# Side-chain changes in a minibinder against a Macrolepiota DUF5648 protein

The starting design was a helical minibinder of 80 residues, modelled against a DUF5648 domain-containing protein from Macrolepiota fuliginosa MF-IS2. All structures and effects on binding described here were computed, and none was measured experimentally.

Target sequence: MRAYNAAWTDHFYTTGVQDMNNAVKLGYSRESPPGLVFPHQVPGTVPLFRAVNDNWHDHFYTSSKPDLEVAVGKLGYHQENVAGYLYPVKKCGAIPFYRLVNDQIHDHFYTTSTAEKDNAVHALGYHYEGITGYILPN

Starting binder sequence: DDEEYYRTLSELYAKLSNPNLSEAEKREAIKEFVEKYPDLKEKSLSKYMDFLSVVVQTVKDKEILDEYKQKVAEIAEAYQ

Computed backbone of the complex, before any changes:
């Protein structure tokens, strides 16, 4: 599930309906989900870690433990519960989950849509950072 | 509609998370939800996964949990 808060310029992702309900109470609006992320580990999947910077109102997601350690140790993020489980490598039927960042508004944006990715880069001031992992199309 | 669906799904979450409900009452709540949305998987795989996620994240009964974890695995296997 994906949501956006315009006042905080933050994208939020969860597999939990209660997490989403709490986000909506905080002013997030639901958006179209980017795909299927598993609520528990299935064979071939790894955790998608979630961290938040409360000063920037930014949620950061990674399957990389080293990247998580830098975010928590150096960039002022605090680790939260695992957001879900996804494939770390390309697998038949799974599609790229792209990561983008806007350093001026401090927002990480994740999408499977090449159209959203291209628009974010060319019109919205985002920089493409690579593939976070692979998720099933919905 | 999506608003009604996610409201109904949140009500299921509340029931399954309630320590005062028996396992039989929780099984009945799941059954009622499935009967309300009989074609959910075919109509929306995203909504179906959200439903499966509610069950596997809240239910403590091993038989139910194993059944619903298998349903999640079946989605993963369908893409292989």
């Amino acid at each position: 599930m994906r949501a956006y808060n315009a006042a905080w310029t933050d994208h939020f992702y969860t597999t939990g309906v209660q997490d989403m309900n709490n986000a909506v109470k905080l002013g997030y609006s639901r958006e179209s989900p980017p795909g299927l992320v598993f609520p528990h580990q299935v064979p071939g999947t790894v955790p998608l870690f979630r961290a938040v910077n409360d000063n920037w109102h930014d949620h950061f997601y990674t399957s990389s433990k080293p990247d998580l350690e830098v975010a928590v140790g150096k960039l002022g993020y605090h680790q939260e519960n695992v957001a879900g489980y996804l494939y770390p490598v390309k697998k038949c039927g799974a599609i790229p989950f792209y990561r983008l960042v806007n350093d001026q508004i401090h927002d990480h944006f994740y999408t499977t849509s090449t159209a959203e990715k291209d628009n974010a880069v060319h019109a919205l001031g985002y920089h493409y950072e690579g593939i976070t992992g692979y998720i099933l199309p919905n | 509609d999506d608003e009604e669906y996610y409201r109904t799904l949140s009500e299921l979450y509340a029931k399954l998370s309630n320590p005062n409900l028996s396992e039989a009452e929780k099984r009945e709540a799941i059954k009622e939800f499935v009967e309300k949305y009989p074609d959910l998987k075919e109509k929306s795989l995203s909504k179906y996964m959200d439903f499966l996620s509610v069950v596997v994240q809240t239910v403590k009964d091993k038989e139910i949990l194993d059944e619903y974890k298998q349903k999640v695995a079946e989605i993963a296997e369908a893409y292989q």

The binder's helix 1 lay against the target's short helix at Val17, Gln18 and Asn21 and reached Arg30. Helix 3 crossed target Met1, Thr15, Val17 and the loop from Leu36 to His40. Helix 4 covered Phe38 to His40 of that loop and extended to Gly93, Leu136 and Pro137.

Each variant was made from the running best, initially the starting design, and compared with it. Changes always refer to binder residues, and their contact partners to target residues.

## p.Leu9Trp/p.Asp50Met

Leu9 in helix 1 packed against the target's Val17, and Asp50 in helix 3 against Met1. Enlarging both was predicted to impair binding severely, and no reliable pose emerged. The indole may have been too bulky beside Val17, although removal of the Asp50 charge could also have been responsible.

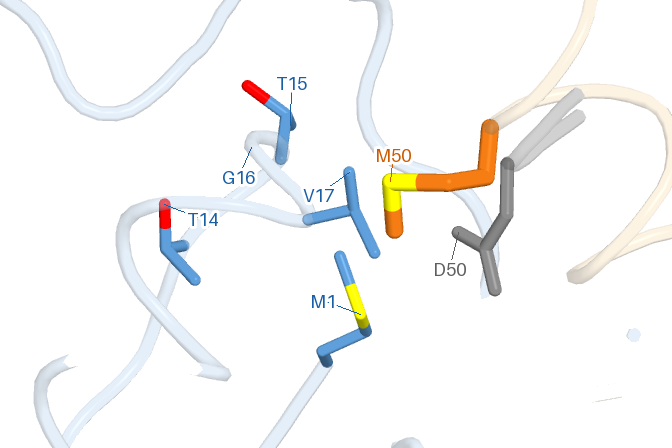
The p.Asp50Met change overlaid on the earlier pose near target Met1, Thr15 and Val17, with the old side chain gray, the new one orange and target residues blue. In every panel, a dashed line is a polar contact in that particular model; a bond that most other predictions lack is treated as absent in the text.

## p.Tyr6Trp/p.Leu9Phe/p.Ile75Leu/p.Ala76Val

In helix 1, Tyr6 rested on the target's Arg30 and Leu9 on Val17. In helix 4, Ile75 grazed Leu36 and Leu136, while Ala76 met Phe38. The variant was predicted to impair binding greatly and could not be placed with confidence. Most of these changes added bulk, suggesting crowding.

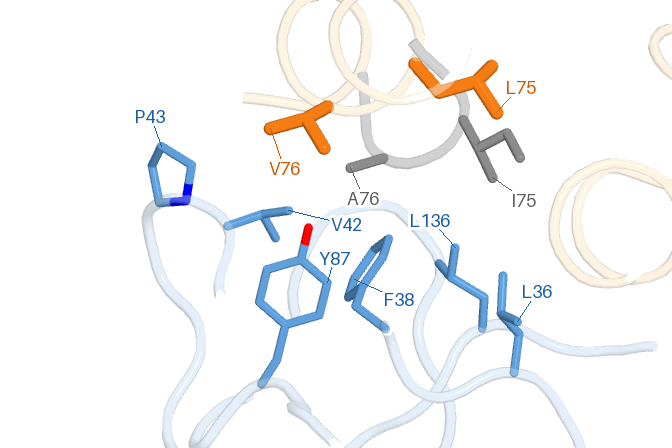
The p.Ile75Leu/p.Ala76Val changes with target Leu36, Phe38 and Leu136.

## p.Ser46Ala/p.Asp50Leu/p.Val55Ile/p.Lys69Tyr

Ser46 lightly touched the target's Pro33, Leu36 and Asn138, Asp50 lay on Met1, and Val55 had no stable partner. Lys69 in helix 4 contacted His40. A large impairment of binding was predicted, with no dependable pose. Replacing polar groups with hydrophobic surface did not help here, though no single cause was identifiable.

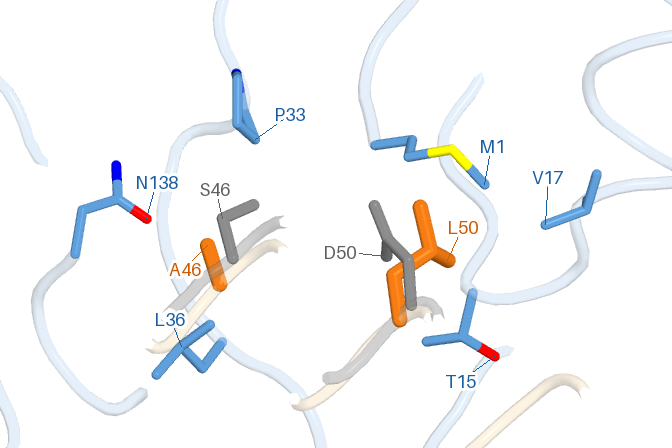
The p.Ser46Ala/p.Asp50Leu changes near target Met1, Pro33 and Leu36.

## p.Tyr6Asn/p.Leu45Phe/p.Val72Ala

Tyr6 contacted the target's Arg30, Leu45 in helix 3 contacted Leu36, and Val72 in helix 4 sat against Phe38, Pro39 and His40. Together the changes were predicted to impair binding sharply, leaving the pose unresolved. Alanine may have failed to fill the space that valine occupied against the loop.

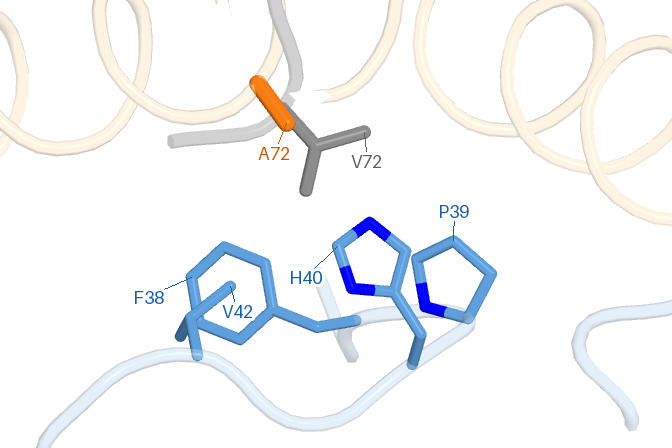
The p.Val72Ala change overlaid on the earlier pose beside target Phe38, Pro39 and His40.

## p.Leu45Tyr/p.Ser46Asn/p.Tyr79Met

Leu45 and, more loosely, Ser46 bordered the target's Leu36. Tyr79, at the end of helix 4, packed against Gly93, Leu136 and Pro137 and hydrogen-bonded to the Pro137 backbone. Binding was predicted to be heavily impaired, and no convincing complex formed. Methionine offers neither a ring nor a hydroxyl, which may have weakened this end of the interface.

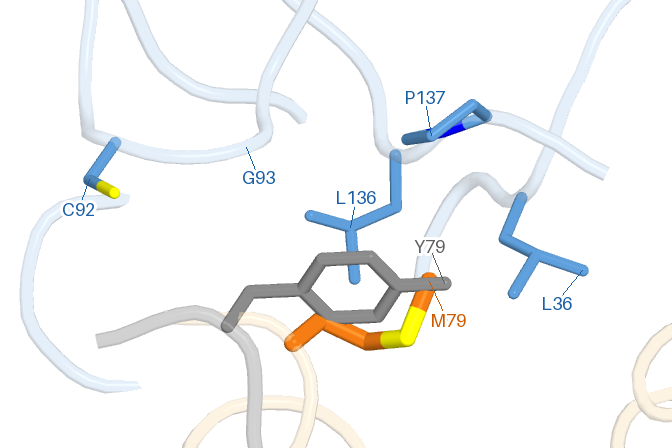
The p.Tyr79Met change with target Gly93, Leu136 and Pro137.

## p.Tyr6Phe/p.Tyr13Gly/p.Ala76Leu/p.Tyr79Phe

Tyr6 lay on the target's Arg30, Tyr13 on Val17 and Gln18, and Ala76 on Phe38, while Tyr79 bonded to Pro137. This combination was predicted to impair binding. The binder adopted a different pose, with Phe6 on Ala115 and Asp118, Gly13 skimming Asn119 and Ala123, Leu76 on Arg30, and Phe79 without a steady partner. Changes at both ends of the interface probably destabilized the original arrangement.

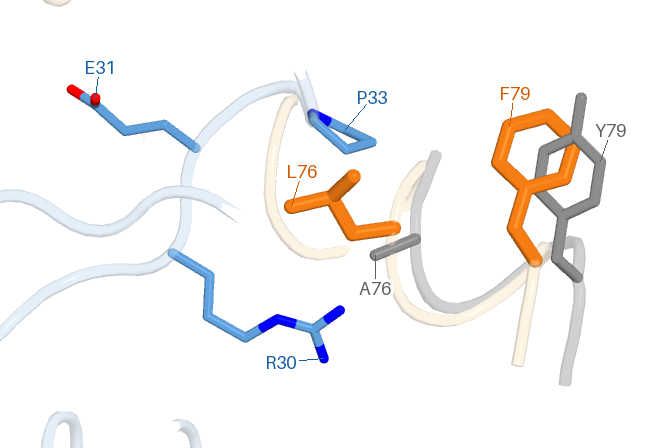
The p.Ala76Leu/p.Tyr79Phe changes near target Arg30, Glu31 and Pro33, with the old binder overlaid on the new pose.

## p.Ser10Asn/p.Gln57Asn/p.Tyr79Phe

Each original residue made a hydrogen bond to the target: Ser10 to Asn21, Gln57 to Thr15, and Tyr79 to the Pro137 backbone. The variant was predicted to impair binding. Asn10 retained its bond, but the shorter Asn57 lost Thr15 and only brushed Pro39, and Phe79 kept its packing without the bond. The lost hydrogen bonds were the likeliest explanation.

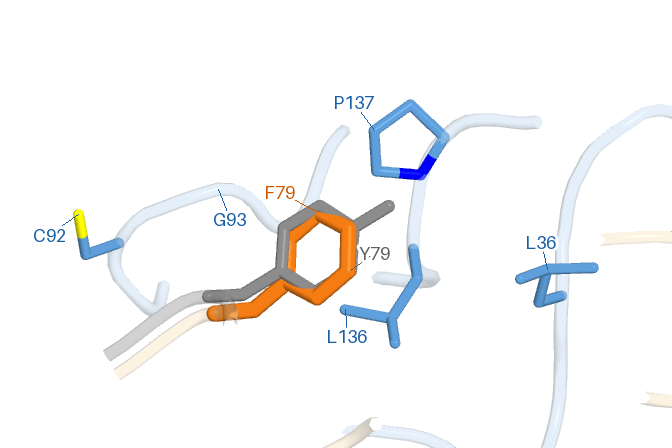
The p.Tyr79Phe change beside target Gly93, Leu136 and Pro137.

## p.Asp50Glu/p.Lys69Arg/p.Ala76Ser

Asp50, Lys69 and Ala76 packed against the target's Met1, His40 and Phe38, respectively. These chemically conservative changes were predicted to impair binding drastically, and no trustworthy pose was found. Since the charges were preserved, the larger side chains or a hydroxyl next to the Phe38 ring may have fitted poorly.

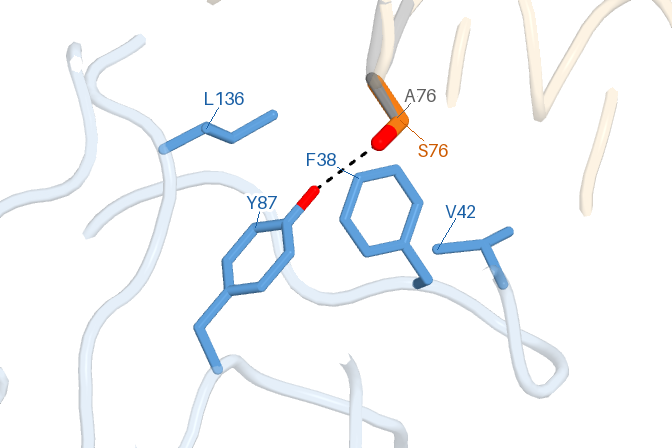
The p.Ala76Ser change with target Phe38, Val42, Tyr87 and Leu136.

## p.Met49Ser/p.Lys69Glu/p.Val72Leu

Met49 in helix 3 covered the target's Leu36 and Phe38, Lys69 met His40, and Val72 spanned Phe38 to His40. The prediction was a severe impairment of binding, without a defined pose. Serine presumably left hydrophobic loop surface uncovered, but the charge reversal and the longer leucine could also have contributed.

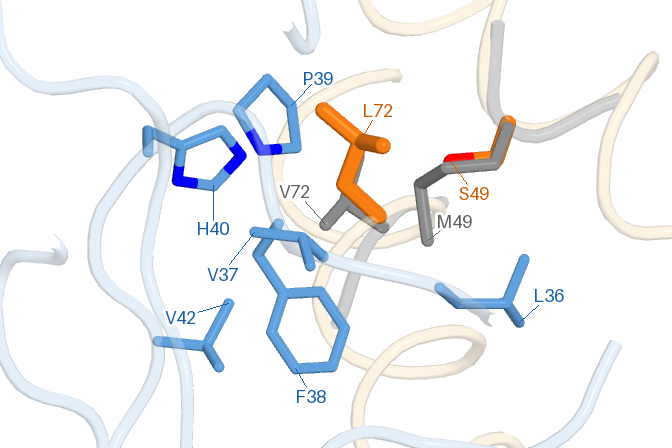
The p.Met49Ser/p.Val72Leu changes overlaid on the earlier pose along target Leu36 to His40.

## p.Ser10Thr/p.Ala73Val

Ser10 hydrogen-bonded to the target's Asn21, whereas Ala73 in helix 4 made no lasting contact. The pair was predicted to improve binding and became the running best. Thr10 preserved the bond, and Val73 reached Val42. This added hydrophobic contact plausibly helped, although neither change was tried alone.

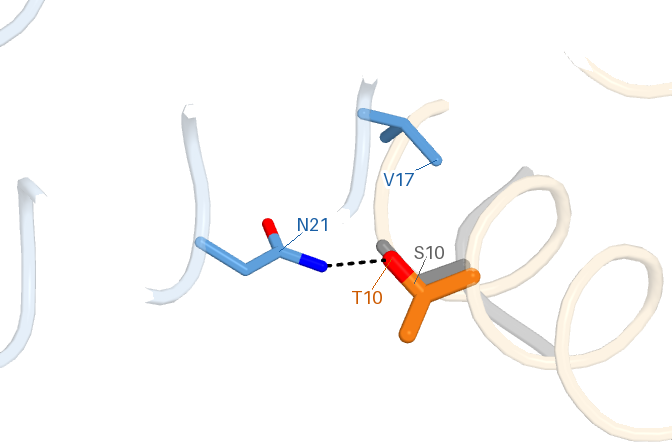
The p.Ser10Thr change beside target Val17 and Asn21.

## p.Lys69Gln/p.Val72Ile

In the running best, Lys69 packed against the target's His40 and bonded to it through the backbone, and Val72 contacted Phe38, Pro39 and His40. The changes were predicted to impair binding strongly. Gln69 scarcely reached His40, Ile72 kept only Phe38 and Pro39, and Val73 left Val42. The extra carbon of isoleucine may have pushed helix 4 away from the loop.

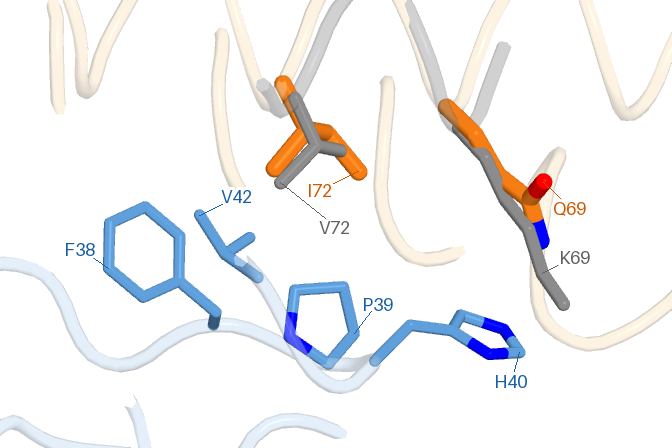
The p.Lys69Gln/p.Val72Ile changes with target Phe38, Pro39, His40 and Val42.

## p.Tyr13Asn/p.Lys69Gln

Tyr13 lay across the target's Val17 and Gln18, and Lys69 engaged His40. Binding was predicted to remain about the same, so the running best was retained. Asn13 kept only Val17, and Val73 again lost Val42, but Gln69 preserved both the packing and the backbone bond with His40. Glutamine thus appeared tolerable, pointing to Ile72 as the likelier problem in the preceding variant.

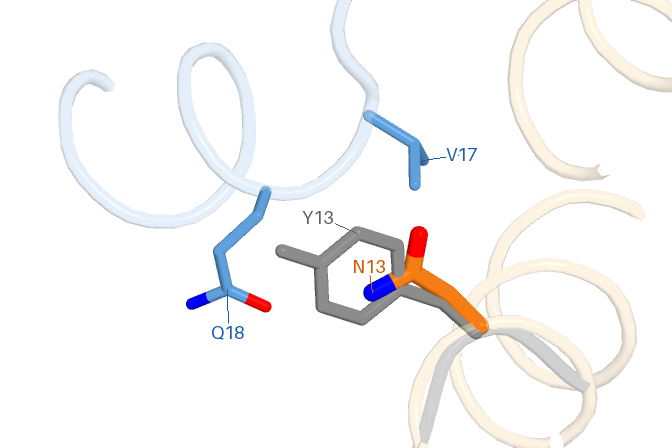
The p.Tyr13Asn change next to target Val17 and Gln18.

## p.Thr8Val/p.Thr10Asn/p.Ala76Pro

Thr8 in helix 1 had no stable partner, Thr10 bonded to the target's Asn21, and Ala76 touched Phe38. An improvement in binding was predicted, and all three changes were carried forward. Val8 made no steady contact, Asn10 kept the bond, and Pro76 packed against Cys92 as well as Phe38.

Proline usually disturbs helices, but near the end of helix 4 its compact ring may have suited the site. The contacts explained the gain only partly, since the binder's Tyr13 lost Val17, Leu45 lost Leu36 and Val72 lost Phe38.

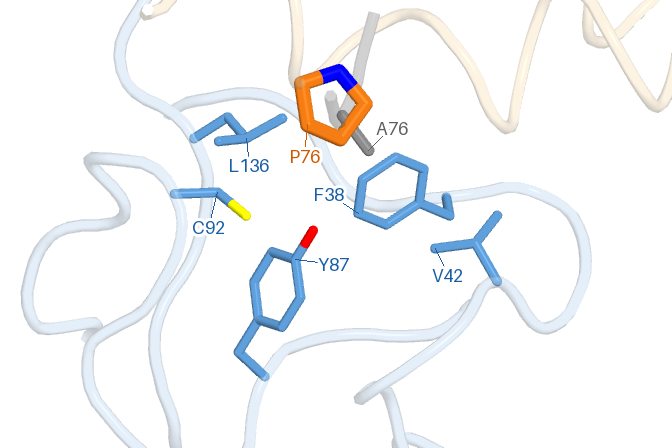
The p.Ala76Pro change with target Phe38, Cys92 and Leu136.

## p.Tyr5Phe/p.Gln57Asn/p.Tyr79Leu

Tyr5 had no steady contact, and Gln57 by now only grazed the target's Thr15, Gly16 and Pro39. Tyr79 still packed against Leu136 and Pro137 and bonded to the latter's backbone. This variant was predicted to impair binding greatly. Neither Phe5 nor Asn57 had a stable partner, and Leu79 retained only Leu136. Losing the hold on Pro137 probably outweighed the packing gained by the binder's Tyr6, Leu45 and Val72.

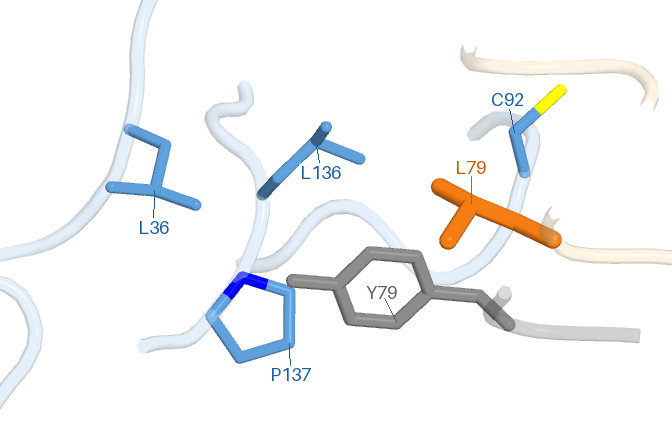
The p.Tyr79Leu change near target Leu136 and Pro137.

## p.Met49Thr/p.Val72Leu/p.Val73Pro

Met49 contacted the target's Leu36 and Phe38, Val72 contacted Pro39 and His40, and Val73 contacted Val42. Binding was predicted to be severely impaired, and the pose became uncertain. Threonine lacks the reach of methionine, leucine may have crowded the loop, and another proline could have distorted helix 4.

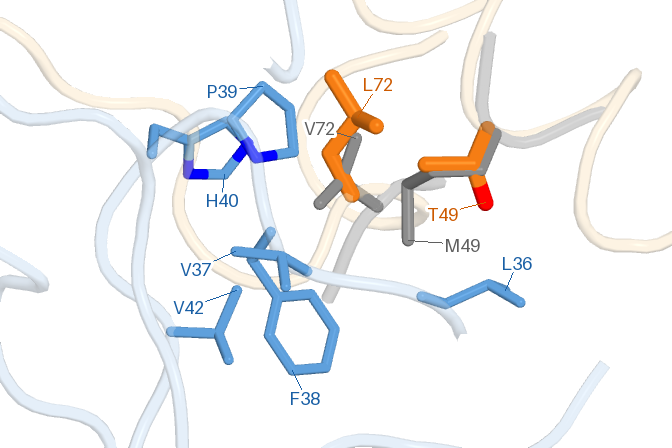
The p.Met49Thr/p.Val72Leu changes overlaid on the earlier pose beside target Leu36, Phe38, Pro39 and His40.

## p.Tyr5Phe/p.Leu9Ala/p.Ser46Tyr/p.Ser53Ala

Tyr5 lacked a partner, Leu9 packed against the target's Val17, Ser46 skimmed Pro33, Leu36 and Asn138, and Ser53 lay on Pro39. The set was predicted to improve binding and replaced the running best.

Tyr46 packed against Met1, Pro33, Gly35 and Leu36 and hydrogen-bonded to the Met1 backbone. Ala53 kept Pro39, and Phe5 made no steady contact. Ala9 barely reached Val17, but the binder's Tyr6 and Asn10 now packed there, and Asn10 exchanged its bond to Asn21 for packing. Tyrosine filling a site that serine had hardly used was the most plausible source of the gain, though it was not isolated.

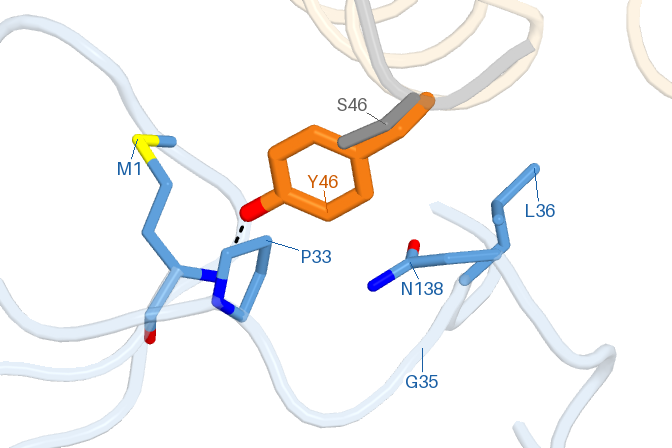
The p.Ser46Tyr change with target Met1, Pro33, Gly35 and Leu36.

## p.Asn10Arg/p.Tyr13Lys/p.Leu45Ser/p.Tyr79Phe

Asn10 bonded to the backbone of the target's Val17 and Gln18, and Tyr13 packed against both and bonded to Gln18. Leu45 met Leu36, and Tyr79 bonded to Pro137. The changes were predicted to impair binding profoundly, and no credible pose remained. Long cationic side chains may have suited the target helix poorly, while the other changes removed a hydrophobic side chain and a bonding hydroxyl.

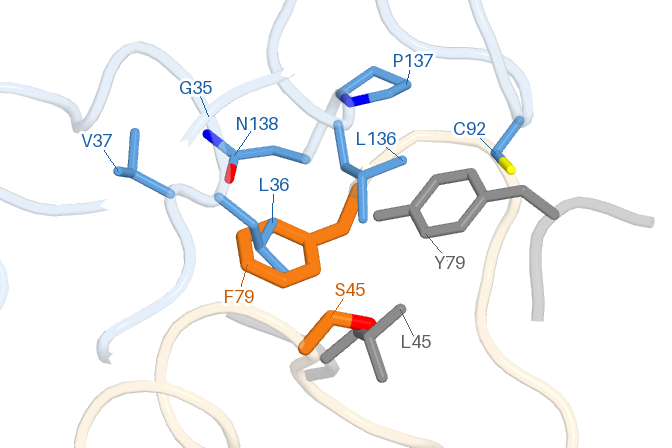
The p.Leu45Ser/p.Tyr79Phe changes overlaid on the earlier pose near target Leu36, Leu136 and Pro137.

## p.Tyr6Lys/p.Val73Asp

Tyr6 packed against the target's Val17, and Val73 against Val42 and Pro43. A large impairment of binding was predicted, and the binder could not be placed reliably. Both changes put a charge against nonpolar surface, where the cost of shedding water was probably not repaid.

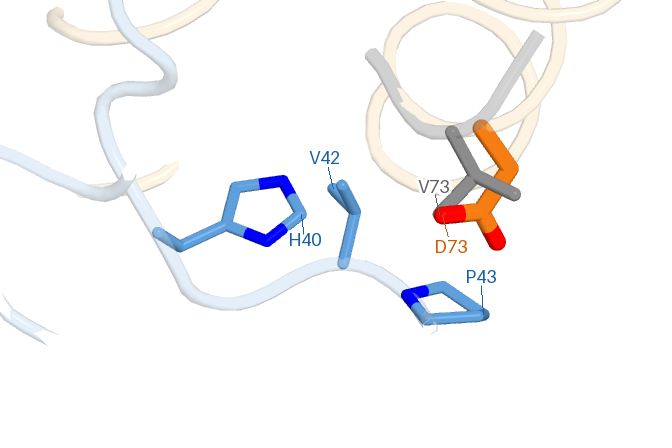
The p.Val73Asp change overlaid on the earlier pose beside target His40, Val42 and Pro43.

## Final design

The best design overall carried p.Tyr5Phe/p.Thr8Val/p.Leu9Ala/p.Ser10Asn/p.Ser46Tyr/p.Ser53Ala/p.Ala73Val/p.Ala76Pro relative to the start. It was predicted to bind far better than the starting design, and its interface was modelled with confidence.

Final binder sequence: DDEEFYRVANELYAKLSNPNLSEAEKREAIKEFVEKYPDLKEKSLYKYMDFLAVVVQTVKDKEILDEYKQKVVEIPEAYQ

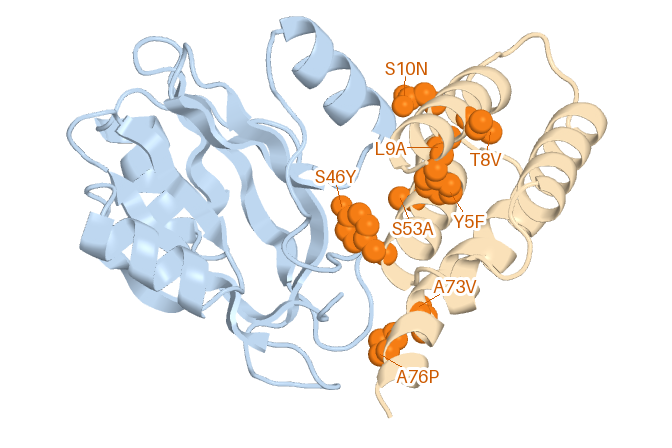
The whole final complex, with the target pale blue, the binder pale orange and side chains that differ from the start as orange spheres.

## What the target wanted from a binder

Because changes came in groups, the preferences at single positions remain inferences. The predictions favored close, largely nonpolar coverage of the target loop from Leu36 to Pro43. On the binder, this meant Leu45 and Met49 over Leu36, a small residue at 53 against Pro39, Val56 and Val72 against Pro39 and His40, Val73 on Val42 and Pro43, and a compact Pro76 on Phe38 and Cys92. Position 69 accepted lysine or glutamine beside His40.

Around this core, the predictions favored tyrosines at 46 and 79, each combining ring packing with a hydrogen bond to the target backbone, at Met1 and Pro137 respectively. They also favored retaining Asp50 by Met1 and Gln57 by Thr15. Against the target helix, the preferred arrangement had Tyr6 and Val54 on Val17 and a small, neutral hydrogen-bonding residue at 10, while position 13 tolerated asparagine in place of tyrosine.

The predictions argued against aromatic bulk at 9 or 45, short polar residues at 49, and charges facing the target's Val17 or Val42. Every variant that replaced the binder's Tyr6, Leu45, Met49, Asp50, Gln57, Val72 or Tyr79 was predicted to impair binding, even when the replacement was chemically similar.